# Minibinder substitutions against a polymerase beta nucleotidyltransferase domain-containing protein

The target was a polymerase beta nucleotidyltransferase domain-containing protein from Maricaulaceae.

Target sequence (possibly a single domain): MLAVPTLDEARARLLADAAAFRALGVSAVTLFGSIASGKAHPASDVDAVLETVTDSFGYDALIAVAERLEDLFLRDVDVIHVRSLSPELASEVKATGVRVL

Starting binder sequence: SPAARRRKRVLRRYLERYASPAAAMTEEQQDAYLRQAEPAVRPLLRDLPQLDMDEEMQEAYRQLKEYFERYERHKQ

Modelled complex:
């Protein structure tokens, strides 16, 4: 099982690939949950909130972003659009989230 | 295939992120949430029927679609 990246490693990988994410319409990526709070373990998923240039973010773009993030981190990534945050999830993102792109 | 299995998993988890919170809310909370989420939800509701979905994904889609349709009636 691959080691979970540190937050600094995740940021560096995302920044190195930023043009690809911008080409998919992504304007920001915020990681939250266990990776952002330093409590991740080798089996942890990566939790990511996406902001987009426009609000139009269809299935093809969603899948492309998720696949690219999973290839960067070599683990499952759970993505959600910022406008779709439930109150509970928004509180968790506010408490633990760190913008990395 | 591994790629197909990844895509299905990503889609299932994404649907759960929209549908599951809504199921725990009152109708007023659901309407407020969808008012915020509408620009992101509407393209997904348009795109998802074009895909092969299993029964679990179809049920999540149906629930989200029903919730969104009620929201649209209320915002009138």

All structures and binding outcomes here were computed, and none came from an experiment.

Mutant 1. A40F and P43E, both in binder helix 2, were predicted to help binding greatly relative to the starting design. A40 had only grazed target F57 and S84, whereas F40 packed against target F57, Y59, L62, H81 and R83 and hydrogen-bonded through its backbone to Y59. P43 had just reached target F57, while E43 lay against target Y59 and hydrogen-bonded to its backbone. The phenyl ring plausibly filled an underused, partly hydrophobic pocket, although the two contributions were not separated. This mutant became the template, the best design so far and the base for further substitutions.

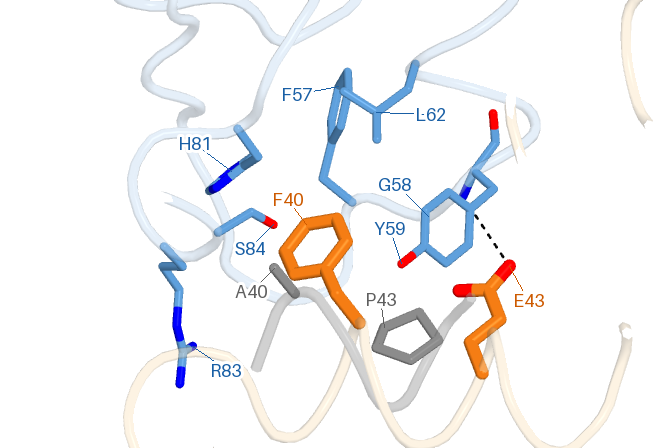
A40F and P43E beside target F57, Y59, L62, H81 and R83, with old side chains gray, new ones orange and target residues blue. Here and below, any dashes link polar atoms that lie close in one sampled model; the description keeps to bonds found in a majority of the models.

Mutant 2. The computed verdict on R13N with R17E, in helix 1, was strongly detrimental. Both arginines had formed salt bridges with target D78. N13 managed a hydrogen bond to it, and position 17 shifted its packing from target I80 to L89. Replacing two positive charges with an amide and an acid probably suited this acidic patch poorly, even though binder R9 picked up a salt bridge to D78. The template was unchanged.

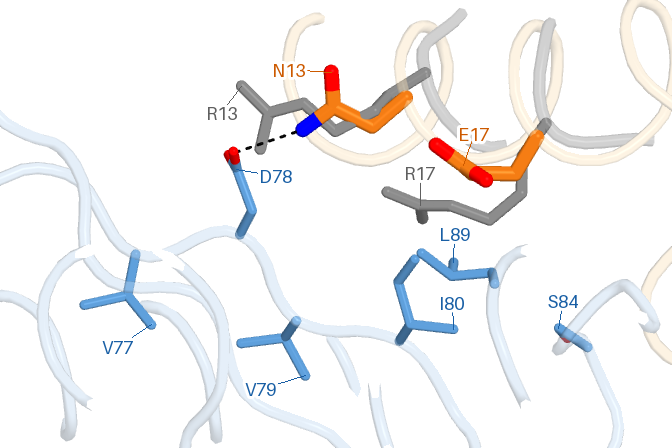
R13N and R17E near target D78, I80 and L89.

Mutant 3. If tested, P39W with E43M was expected to come out far behind the template. In helix 2, W39 kept the proline's contact with target R83 and added D55, F57 and H81. M43 rested on target G58 and Y59 but lacked the glutamate's hydrogen bond to the Y59 backbone, and binder Y18 also lost its hydrogen bond to Y59. Those polar losses may have outweighed the added packing, though either substitution could have been responsible. Neither was kept.

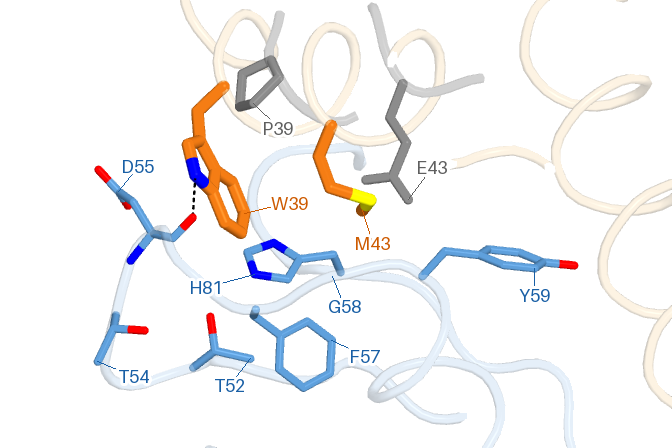
P39W and E43M with target D55, F57, G58, Y59 and H81.

Mutant 4. In terms of predicted binding, R6Q with A37R made the binder far inferior to the template. R6 in helix 1 had formed salt bridges with target E67 and E70, and A37 in helix 2 had lightly brushed target R83 and S84. The mutant could not be placed reliably on the target, so no new contacts explained the result. Both substitutions were dropped.

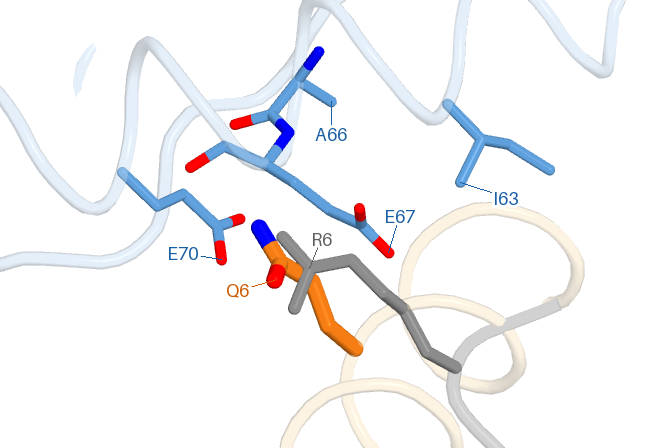
R6Q beside target I63, A66, E67 and E70.

Mutant 5. With Y14L and Q36I in place, the modelled binder fell far short of the template. Y14 in helix 1 had packed against target Y59, L62 and S84 and hydrogen-bonded to the backbone of V79 and H81. Q36 in helix 2 had bonded to the backbone of target R83 and L85. Aliphatic side chains cannot make such bonds, a possible cause, but the mutant's binding geometry was too uncertain to check. The template stood.

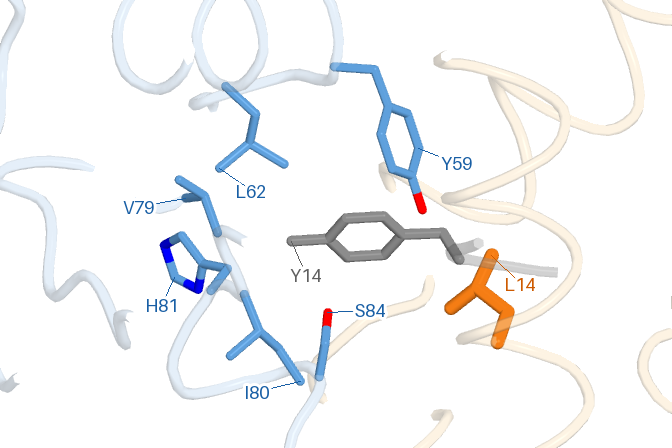
Y14L, laid onto the earlier design's pose, among target Y59, L62, V79, H81 and S84.

Mutant 6. R6I together with E43P seemed, in the prediction, to hurt binding severely. I6 touched target E67 and E70 without the arginine's salt bridges. P43 still lay against target Y59 but no longer hydrogen-bonded to its backbone. Both sites had traded a polar interaction for packing alone, and either loss could have mattered. The pair was not carried forward.

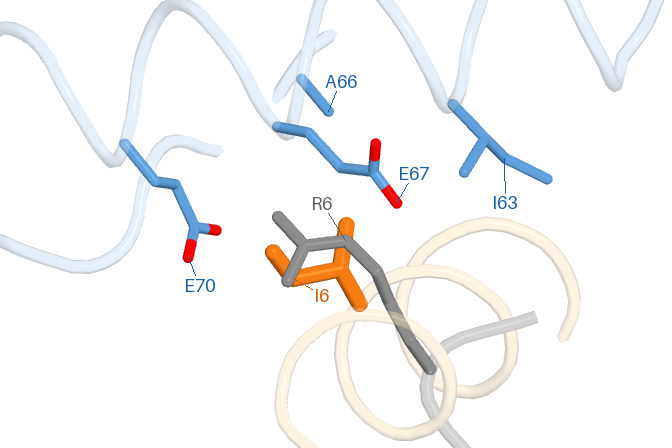
R6I next to target I63, A66, E67 and E70.

Mutant 7. The R7K and A37R variant was computed to be highly detrimental. R7 in helix 1 had paired with target D60 and leaned on I63, while A37 had sat at the edge of target R83 and S84. No dependable complex emerged. A37R was shared with mutant 4, suggesting that a bulky cation near target R83 was unwelcome, but it was never tried alone. The template was retained.

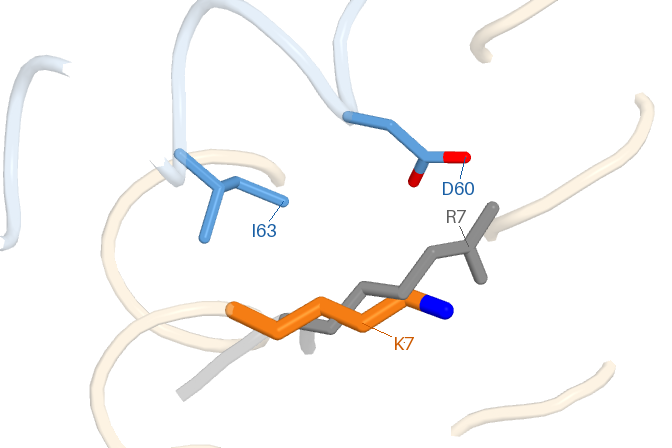
R7K with target D60 and I63.

Mutant 8. Y14L with Y18W, both in helix 1, was expected to finish far behind the template. Of the tyrosine's contacts, L14 retained only target L62. W18 stayed against target S84 but lost the hydrogen bonds to Y59 and S84, and binder F40 also lost its hold on Y59. The pair apparently loosened the network around that target tyrosine, and it was discarded.

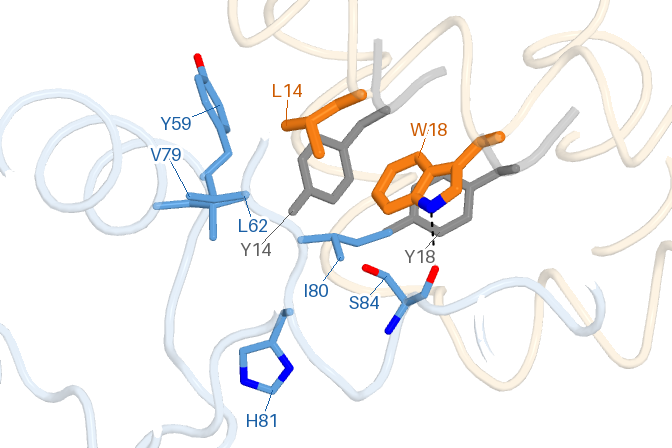
Y14L and Y18W among target Y59, L62, V79, H81 and S84.

Mutant 9. For binding the target, F40E was predicted to leave the binder inferior to the template. E40 kept the contact with target F57 and the backbone hydrogen bond to Y59, and it gained a salt bridge with R83. It no longer packed against target Y59, L62 or H81. This single substitution suggested that filling the pocket was worth more than a charge pair, and F40 stayed.

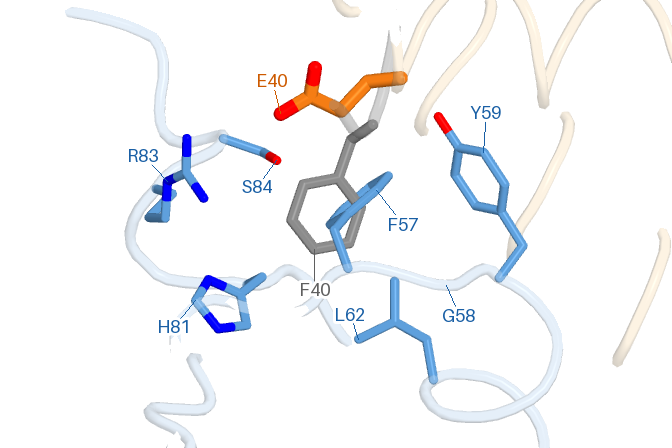
F40E amid target F57, Y59, L62, H81 and R83.

Mutant 10. Carrying R7E, the binder underperformed the template by a wide computed margin. E7 still lay against target I63, but the salt bridge to D60 was gone. The reversal put a negative charge beside an acidic target helix, so lost attraction and added repulsion were the likely causes. R7 was retained.

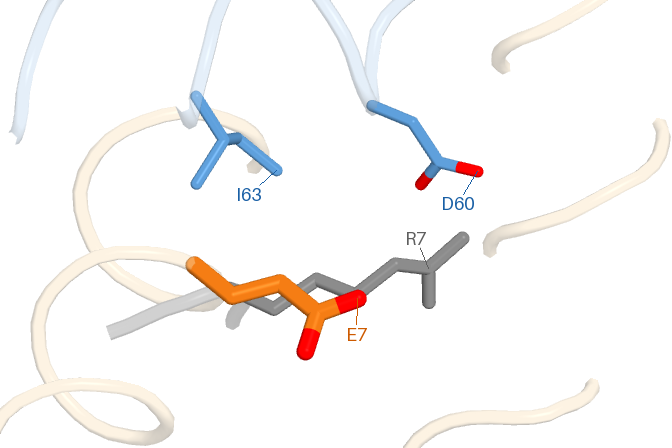
R7E beside target D60 and I63.

Mutant 11. R13H with Y14L was predicted to weaken binding greatly. These neighbors in helix 1 had supplied a salt bridge to target D78 and hydrogen bonds to the backbone of V79 and H81. A mostly neutral histidine and a nonpolar leucine presumably could not replace them, although no trustworthy placement was available to confirm it. Neither was adopted.

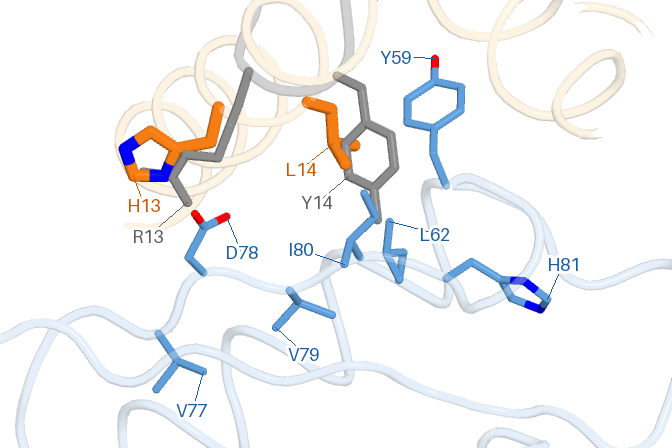
R13H and Y14L near target Y59, L62, D78, V79 and H81.

Mutant 12. The computed verdict on P21A was beneficial. P21 in helix 1 had packed against target S86, which A21 scarcely reached, and binder E43 gained a contact with target G58. These small shifts did not clearly explain the gain. Alanine generally suits a helix better than proline, so the benefit may have come from the binder's own fold. This mutant became the template.

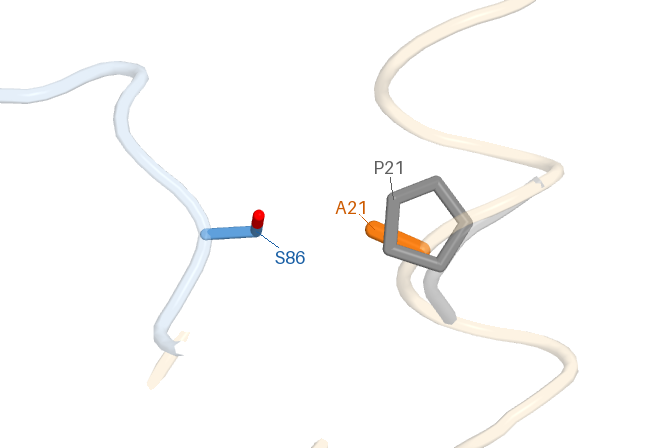
P21A next to target S86.

Mutant 13. R17F was expected to come out about level with the new template. F17 gave up the salt bridge to target D78, kept the contact with I80 and added L89. Hydrophobic packing seemingly compensated for the lost charge pair, with binder R13 still available to D78. The template kept R17.

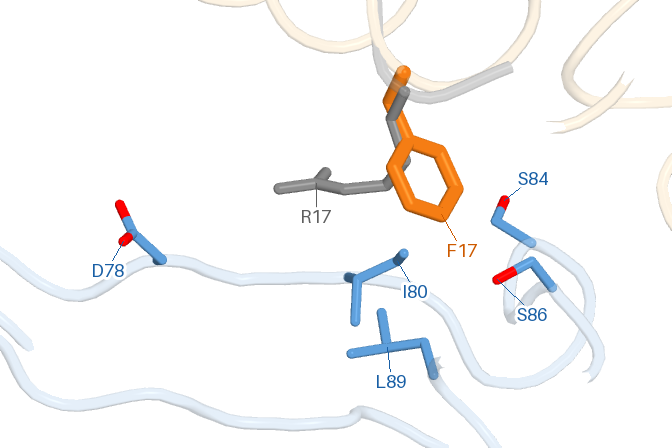
R17F with target D78, I80 and L89.

Mutant 14. In modelled binding, R6Y with Y14H made the binder superior to the template. Y6 exchanged two salt bridges for a hydrogen bond to target E70 and lay along I63, E67 and E70. H14 kept the packing against target Y59 and L62 and the hydrogen bond to the V79 backbone, lost the H81 and S84 contacts, and added a hydrogen bond to Y59. Unlike the aliphatic residues tried at these sites, both rings combined packing with hydrogen bonding, which may explain the gain. Neither could be credited alone, and both entered the template.

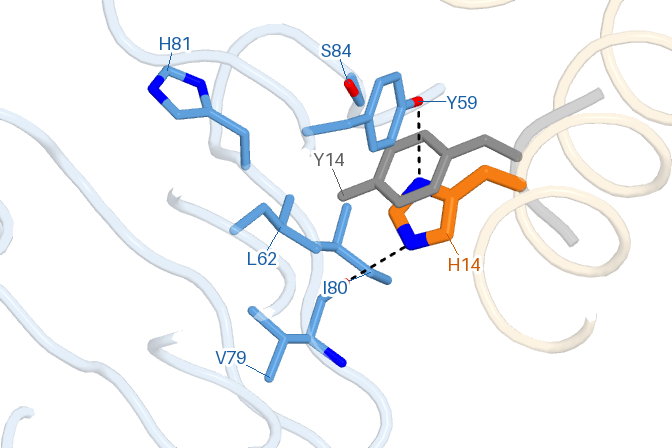
Y14H among target Y59, L62, V79, H81 and S84.

Mutant 15. With M25L and Y33G in place, the binder was predicted to underperform the template. M25, in the binder's loop, had rested on target P87. Y33 in helix 2 had covered target L85 and S86 and hydrogen-bonded to the S84 backbone. Neither replacement held a consistent contact, and glycine may also have destabilized the helix. Both were left out.

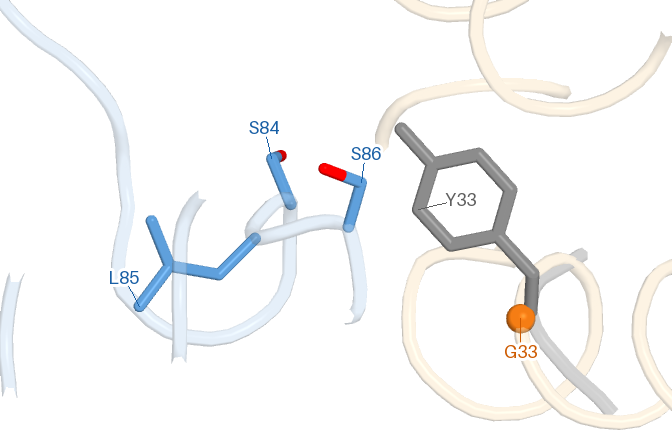
Y33G beside target S84, L85 and S86.

Mutant 16. Y18F seemed not to matter for predicted binding. F18 remained against target S84 without the hydrogen bonds to Y59 and S84. The hydroxyl therefore appeared dispensable in this template, suggesting that mutant 8 had suffered more from Y14L or the bulk of tryptophan than from losing those bonds. The template kept Y18.

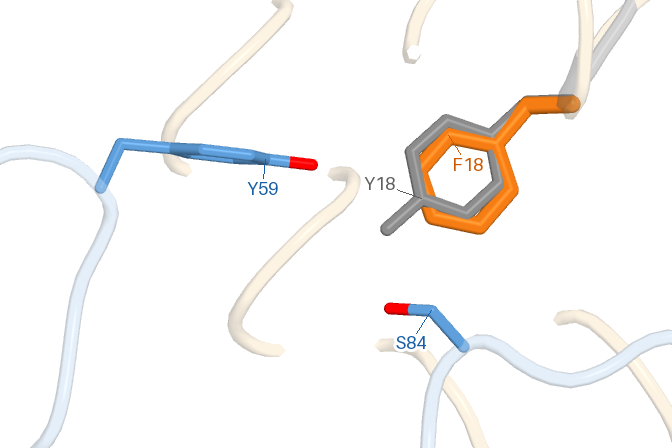
Y18F with target Y59 and S84.

Mutant 14 ranked highest in the series. It carried R6Y, Y14H, P21A, A40F and P43E, had a confidently modelled interface, and was predicted to bind far better than the starting design.

Final binder sequence: SPAARYRKRVLRRHLERYASAAAAMTEEQQDAYLRQAEPFVRELLRDLPQLDMDEEMQEAYRQLKEYFERYERHKQ

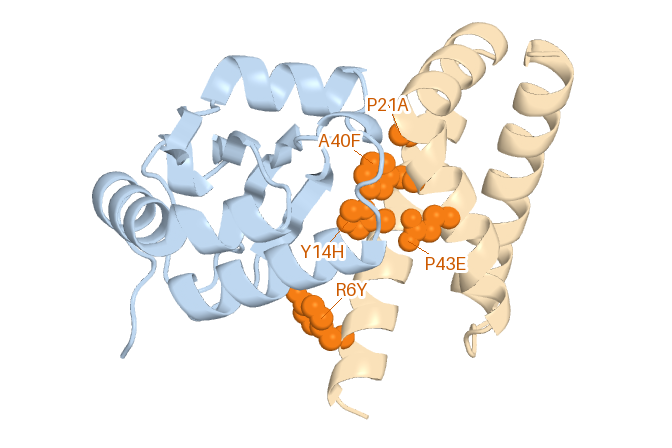
The whole final complex, with the target pale blue, the binder pale orange and side chains that differ from the start as orange spheres.

Overall, the predictions favored a binder that engaged target Y59 from both helices. On helix 2, they preferred phenylalanine at position 40, against target F57, Y59, H81 and R83, and apparently a hydrogen-bond acceptor such as glutamate at 43. Binder M25, Y33 and Q36 covered the target stretch from R83 to P87. On helix 1, they favored arginine at 7 for target D60 and probably at 13 for target D78, polar rings at 6 and 14 as a pair, and alanine over proline at 21. Position 17 accepted arginine or phenylalanine, and 18 accepted tyrosine or phenylalanine.

The predictions disfavored glutamate at binder positions 7 and 40. On the less direct evidence of paired substitutions, they also argued against leucine at 14, arginine at 37, nonpolar residues at 43, glycine at 33, and removing both arginines facing target D78.